# Substitutions in a nanobody designed against an *Acetobacteroides* amino-acid N-acetyltransferase

The starting design is a 112-residue nanobody modelled against an amino-acid N-acetyltransferase from *Acetobacteroides*, possibly just one domain of the enzyme.

Target: MNISIDPVRPESIEEVKSLLAANNLPTADISDDAVLLFEARQSNEQVGTIGLEKYDGAGLIRSLAVKDGLKGLGIGEKLVNHLLDYCASEQVTELYLLTTTTEKYFEKFGFQQISRDMVSEEIRQTREFKDICPCSAVVMHKPL

Starting nanobody: EVQLVESGGGLVQAGGSLRLSCVASGINILSGTKAWYRQPPGNERDWVATIARDLTVYADSVKGRFTVSRDNAKNTLYLQMNSLEPEDTATYYCWDQKNQIWGQGTLVTVSS

Co-folded model of the target and the binder:
Amino acid sequence: MNISIDPVRPESIEEVKSLLAANNLPTADISDDAVLLFEARQSNEQVGTIGLEKYDGAGLIRSLAVKDGLKGLGIGEKLVNHLLDYCASEQVTELYLLTTTTEKYFEKFGFQQISRDMVSEEIRQTREFKDICPCSAVVMHKPL
Amino acid sequence: EVQLVESGGGLVQAGGSLRLSCVASGINILSGTKAWYRQPPGNERDWVATIARDLTVYADSVKGRFTVSRDNAKNTLYLQMNSLEPEDTATYYCWDQKNQIWGQGTLVTVSS
Repeated sequence: MNISIDPVRPESIEEVKSLLAANNLPTADISDDAVLLFEARQSNEQVGTIGLEKYDGAGLIRSLAVKDGLKGLGIGEKLVNHLLDYCASEQVTELYLLTTTTEKYFEKFGFQQISRDMVSEEIRQTREFKDICPCSAVVMHKPL
Repeated sequence: EVQLVESGGGLVQAGGSLRLSCVASGINILSGTKAWYRQPPGNERDWVATIARDLTVYADSVKGRFTVSRDNAKNTLYLQMNSLEPEDTATYYCWDQKNQIWGQGTLVTVSS
């Protein structure tokens, strides 16, 4: 499977929003927040996205989505691994993410569930963290 | 009116340095994600670098030679270009992700 992963191009922004919406993920804050977005393409078709925000030494993974019909083919794993490789070079010392349905998926990358009160203050104040109901979302954490 | 205006381009010899500026008006240069692109003569526009808060990412061809930064007081995005090569010859554009706008571009010519 030949997948390329690169920062989102200007002409691809609307395509990213469509993919996120199809996965019931927020799209409005992509324009407002300083998120670094990557897109995965196969044969010139966008097949997935992942985003990263940084607050001090902490990173917040967000906007991970894979195109319907292409899930289960390792695209999400390639996106996460690409982001992990990028973080190794960028003084990111820990990663957080919020998930309602995929905590076991992230365990294979070394993430562990933690309580919300153990999350750094900067991450707790992000729109991603504040927009998800505490009773329905699991906080995953990985030291780097 | 939301505008980005690049400046600082010019003729420089190989091995030299230039700093490009992108002055924003109508938007805050520190808000959201910004990027530099370049268009070599007769070619398509290529991505150069992106900055989102403290995160930076660079094209492999410029990594280690180019640095992107921002100055809040001057509402300006910078691209510091060191160890310039003739292949860096291009019109350089800044881009704002939030508003999806481009600057007008500034020409850099690197002579051998």

Numbering is sequential along each chain and follows no antibody scheme. The nanobody's CDR2 lies across target strand residues, including Leu36, Leu52 and Lys54, and reaches helical Tyr86. CDR3 and the framework cover Pro10 and Ile13 on another target helix, while CDR1 sits beside the target loop from Ile30 to Val35.

All structures and binding effects here are model predictions, and experiments could show something different. Each variant is compared with the parent sequence, the best design so far.

## T33Y

Q: What happens when CDR1 Thr33 becomes tyrosine?

A: Computed binding goes down. Thr33 hydrogen-bonds to the backbone of target Val35. Tyrosine keeps that bond, adds one to the target's Ile30 backbone and rests against its Ile13 and Ser31. However, binder Gln97 loses target Ile13 and CDR2 contacts shift, suggesting that the ring displaces its neighbours. The parent sequence stays.

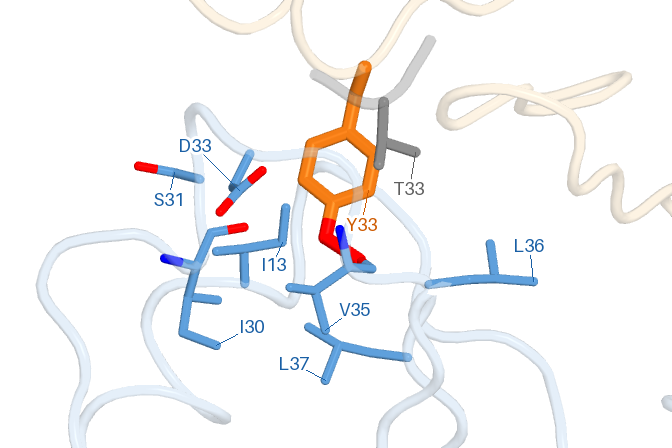
T33Y, with the old side chain gray, the new one orange, and target residues including Ile13, Ile30 and Val35 blue. Throughout, dashed lines are the polar contacts of just the one model drawn; the text goes by what most predictions agree on, which may be fewer bonds.

## R53F/K98Y

Q: How do aromatic rings fare at CDR2 Arg53 and CDR3 Lys98?

A: The pair is predicted to be strongly deleterious and is dropped. Phe53 keeps target Ala34 but loses arginine's contact with target Tyr55 and its hydrogen bond to the Lys54 backbone. Tyr98 still lies against target Ser31 and Asp32, without lysine's salt bridge to Asp32. Either change could be responsible.

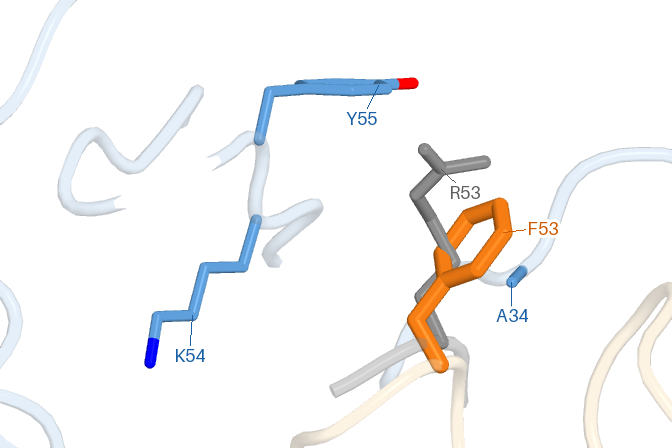
R53F with target Ala34, Lys54 and Tyr55.

## G32S

Q: What follows from giving CDR1 Gly32 a serine side chain?

A: The variant is predicted to bind better and becomes the parent sequence. Both residues only graze the target loop around Asp33 and Ala34. Elsewhere, binder Leu55 trades target Glu53 for Glu90. These contacts explain little, though serine may steady CDR1, being less flexible than glycine.

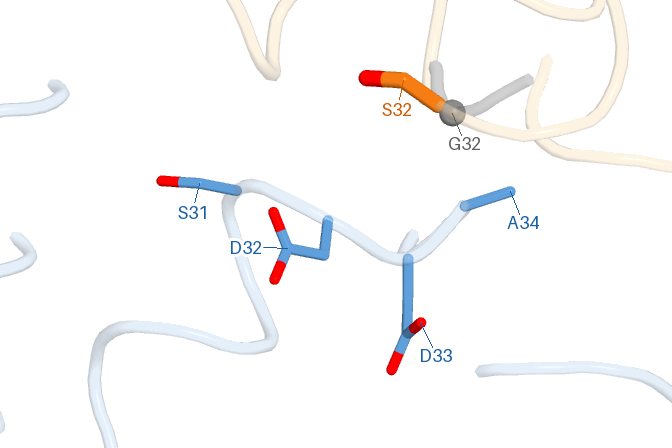
G32S with target Ser31, Asp32, Asp33 and Ala34.

## R53L/L55Y

Q: What if CDR2 takes leucine at 53 and tyrosine at 55?

A: Computed binding falls sharply, so the parent sequence stands. Arg53 lies against target Ala34 and Tyr55, and Leu55 nestles among target Leu36, Leu52, Lys54, Tyr86 and Glu90. The variant cannot be placed reliably, leaving its contacts unknown and the two effects unseparated.

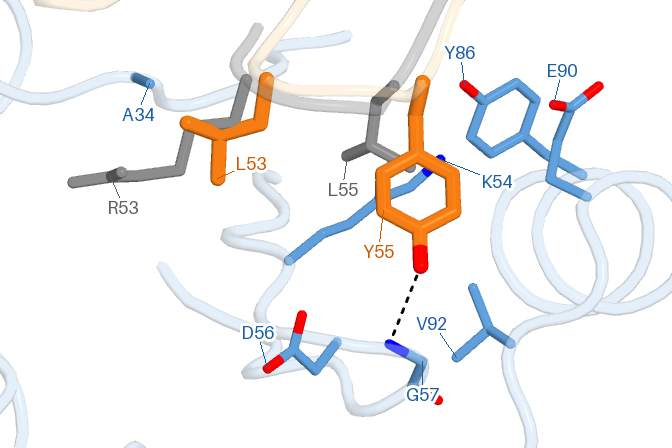
R53L/L55Y with target residues including Ala34, Lys54, Tyr86 and Glu90.

## L30W/K98H

Q: What do tryptophan at CDR1 Leu30 and histidine at CDR3 Lys98 do together?

A: They are predicted to be about neutral and are not kept. Tryptophan, like leucine, merely brushes target Ala34. His98 preserves lysine's contacts with target Ser31 and Asp32 and hydrogen-bonds to both, while binder Leu55 loses target Glu90. The added bonds bring no evident net gain.

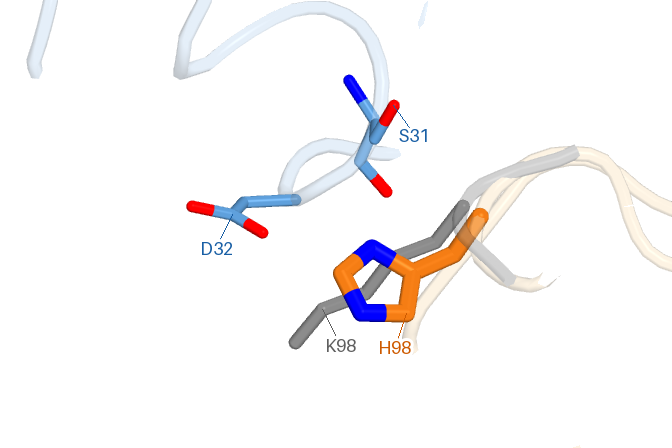
K98H with target Ser31 and Asp32.

## S32R

Q: How does arginine compare with serine at CDR1 position 32?

A: Arginine is predicted to impair binding, and Ser32 stays. Serine skims target Ser31, Asp33 and Ala34, whereas arginine skims only Ala34. It forms no salt bridge with the nearby target aspartates, so its length may be a burden that its charge does not repay.

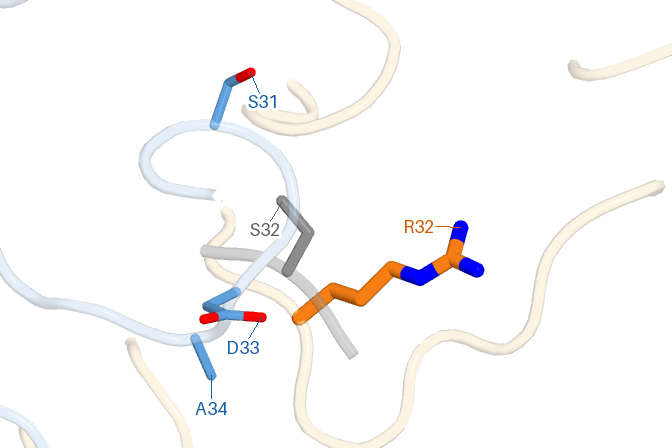
S32R with target Ser31, Asp33 and Ala34.

## L55I

Q: What happens when CDR2 Leu55 becomes its isomer, isoleucine?

A: The variant is predicted to bind far worse and is discarded. Isoleucine retains target Leu36, Leu52 and Lys54 but loses Tyr86 and Glu90, and binder Val57 lets go of target Pro7. Branching closer to the backbone probably keeps it from spanning the strands and helix as leucine does.

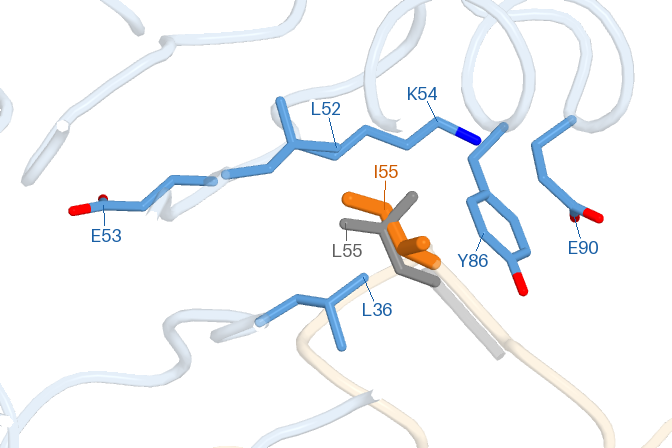
L55I with target residues including Leu36, Leu52, Lys54, Tyr86 and Glu90.

## L55Y

Q: What does tyrosine do at position 55 on its own?

A: Computed binding drops steeply, and Leu55 remains. Leucine's fit between the target strands and Tyr86 gives way to a complex too uncertain to describe. The ring may be too bulky here. This substitution alone is enough for a loss like that of R53L/L55Y.

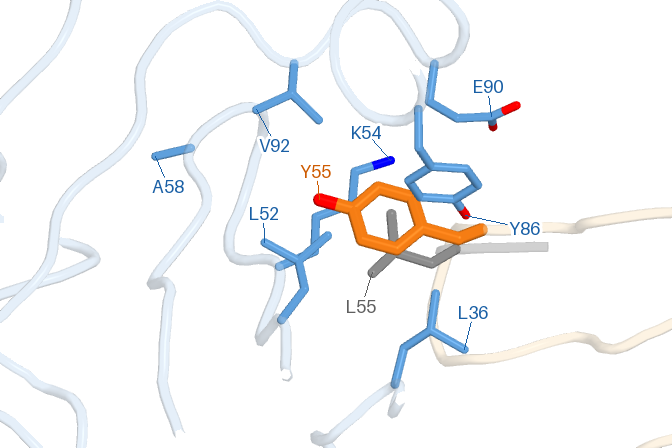
L55Y with target residues including Leu36, Leu52, Lys54 and Tyr86.

## Q97M

Q: How does methionine fare in place of CDR3 Gln97?

A: It is predicted to be beneficial and joins G32S in the parent sequence. Both side chains rest on target Ile13, but nonpolar methionine plausibly suits that hydrocarbon surface better than an amide does. Binder Ser32 also gains a hydrogen bond to the target's Ser31 backbone, while binder Leu55 loses target Glu90.

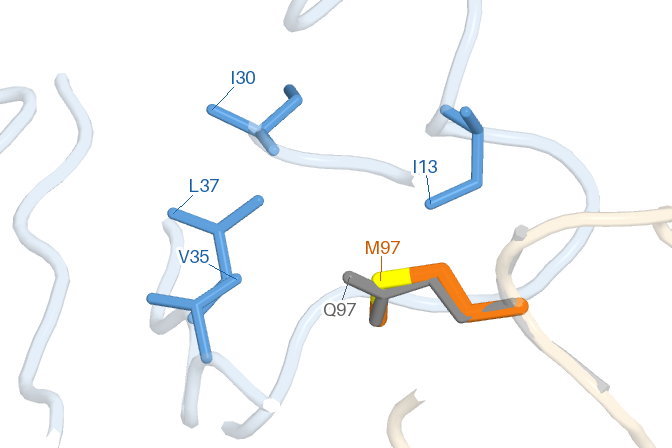
Q97M with target Ile13, Ile30, Val35 and Leu37.

## T33I/V57A

Q: What results from isoleucine at CDR1 Thr33 and alanine at CDR2 Val57?

A: The pair is predicted to impair binding severely and is set aside. Ile33 touches target Val35 but has no hydroxyl, and threonine's hydrogen bond disappears. Val57 covers target Pro7, Leu36, Phe38 and Tyr86, whereas alanine scarcely reaches Pro7 and Tyr86. Both losses could contribute.

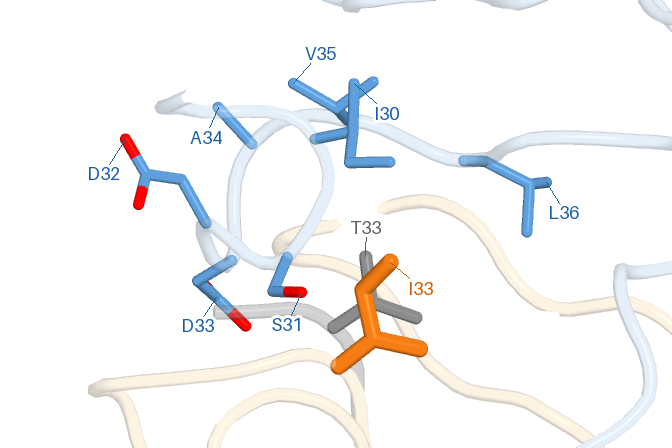
T33I with target residues including Ala34, Val35 and Leu36.

## K98H

Q: What does histidine at CDR3 position 98 do by itself?

A: Computed binding is essentially unchanged, so Lys98 stays. In this parent sequence, lysine forms a salt bridge with target Asp32. Histidine replaces it with hydrogen bonds to Asp32 and the target's Ser31 backbone, apparently an even trade.

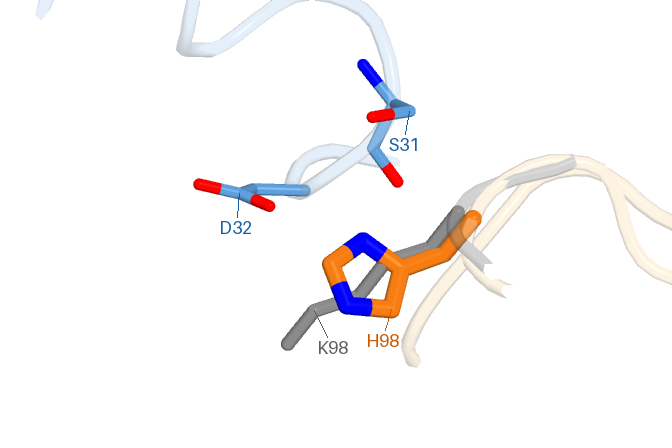
K98H with target Ser31 and Asp32.

## D54W/W95M

Q: What if CDR2 Asp54 becomes tryptophan and CDR3 Trp95 becomes methionine?

A: Computed binding goes down, and neither is kept. Trp54 leans on target Lys54, which aspartate hardly touches, and binder Arg53 gains a salt bridge to target Asp33. But Met95 reaches only Pro10, where tryptophan covers both Pro10 and Ile13 of the target, and binder Ser32 loses its hydrogen bond. Reduced helix coverage is a plausible but unisolated cause.

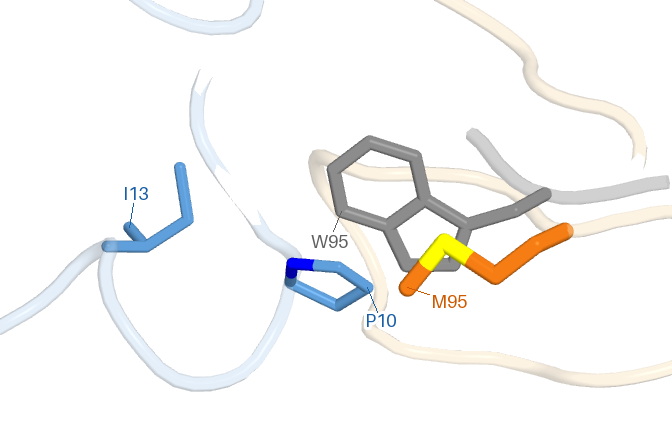
W95M with target Pro10 and Ile13.

## L30N/L55Y

Q: How does tyrosine at 55 fare alongside asparagine at CDR1 position 30?

A: This variant is predicted to bind much worse, leaving the parent sequence unchanged. Position 30 stays marginal, grazing target Asp33 instead of Ala34. Tyr55 keeps leucine's partners and adds hydrogen bonds to the backbone of target Glu53 and Lys54. These contacts do not explain the loss, but the other Tyr55 variants point to the ring as the likely cause.

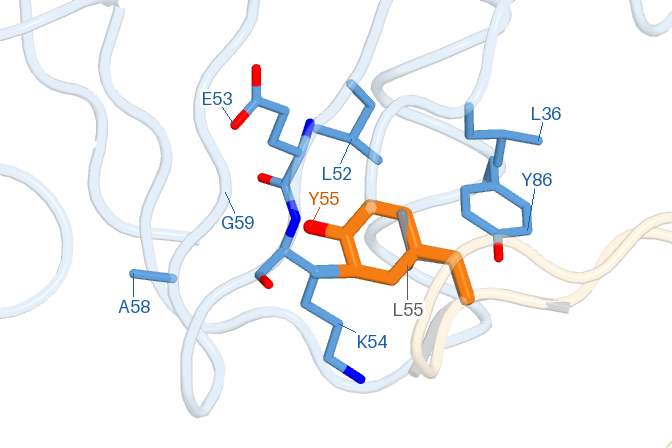
L55Y with target residues including Leu36, Glu53, Lys54 and Tyr86.

## A52H/Q100E

Q: What do histidine at CDR2 Ala52 and glutamate at CDR3 Gln100 do?

A: The combination is predicted to be roughly neutral and is not adopted. Ala52 touches target Ala34 and Leu36. Histidine adds hydrogen bonds to the backbone of target Asp33 and Ala34, but binder Thr33 loses its bond to target Val35. Glu100 keeps glutamine's contact with target Ile13 while bringing negative charge near Glu14. Gains and costs may cancel.

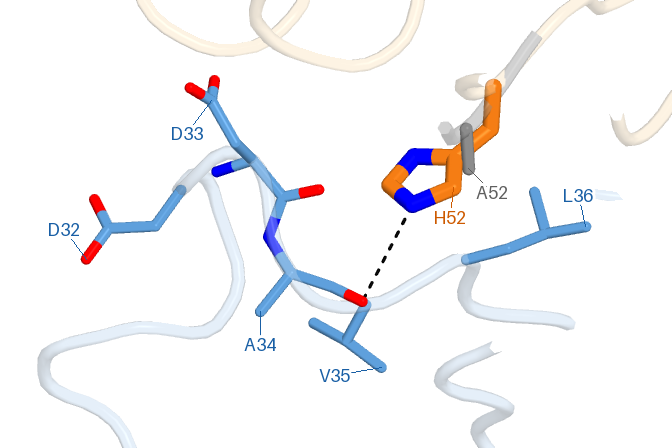
A52H with target residues including Asp33, Ala34, Val35 and Leu36.

## S31P/R53I

Q: What follows from proline at CDR1 Ser31 and isoleucine at CDR2 Arg53?

A: Computed binding stays about level, and the parent sequence is retained. Proline, like serine, only skirts target Asp32 to Ala34. Ile53 keeps target Ala34 but loses Tyr55, and binder Ser32 loses its hydrogen bond. Arginine therefore seems dispensable at 53, at least in this pairing.

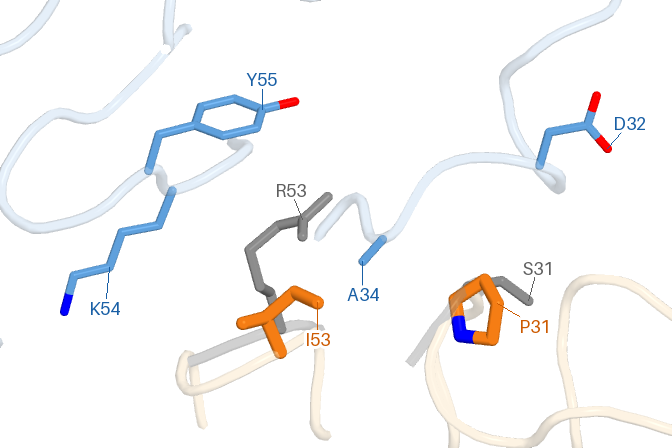
S31P/R53I with target Asp32, Ala34, Lys54 and Tyr55.

## A52N/Q100E

Q: What happens when Glu100 is paired with asparagine at position 52?

A: The pair is predicted to improve binding and enters the parent sequence. Asn52 keeps alanine's contact with target Leu36 and hydrogen-bonds to the backbone of target Asp33 and Val35, while binder Thr33 retains its bond. Glu100 again touches target Ile13, close to Glu14. Only position 52 differs from A52H/Q100E, so the smaller amide appears to fit this loop better than histidine. The contribution of Q100E itself is unknown.

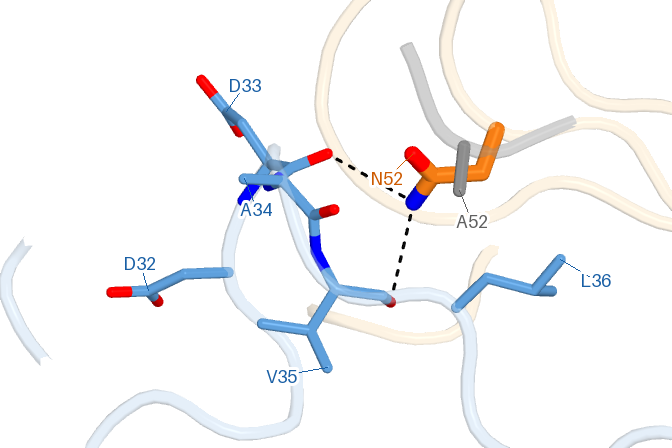
A52N with target residues including Asp33, Val35 and Leu36.

## The resulting design

The best design overall carries G32S/A52N/Q97M/Q100E. It is predicted to bind far better than the starting nanobody, and its interface is modelled with confidence.

Final nanobody: EVQLVESGGGLVQAGGSLRLSCVASGINILSSTKAWYRQPPGNERDWVATINRDLTVYADSVKGRFTVSRDNAKNTLYLQMNSLEPEDTATYYCWDMKNEIWGQGTLVTVSS

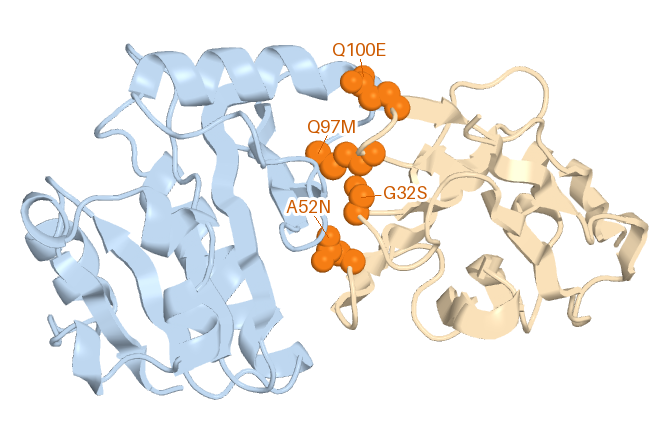
The whole final complex, with the target pale blue, the binder pale orange and side chains that differ from the start as orange spheres.

## What this target wants from a binder

The predictions favor leucine at binder position 55, between the target's Leu36 and Leu52 strands and its Tyr86 helix. Isoleucine and tyrosine each bring a large computed loss. Neighbouring Val57 covers target Pro7, Phe38 and Tyr86 and seems worth keeping, though it is changed only in a pair.

Over target Pro10 and Ile13, the predictions favor nonpolar surface: methionine at binder position 97 and probably tryptophan at 95, with framework Tyr37 and Trp102 alongside.

Along the target loop from Ser31 to Val35, they favor compact polar side chains that hydrogen-bond to its backbone, namely binder Ser32, Thr33 and Asn52. Arginine at 32 and tyrosine at 33 lower computed binding. Binder position 98 accepts lysine or histidine, and 30, 31 and 53 tolerate some changes, but the pairing of Phe53 with Tyr98 is one to avoid. Throughout, a fitting shape appears to matter more than extra contacts.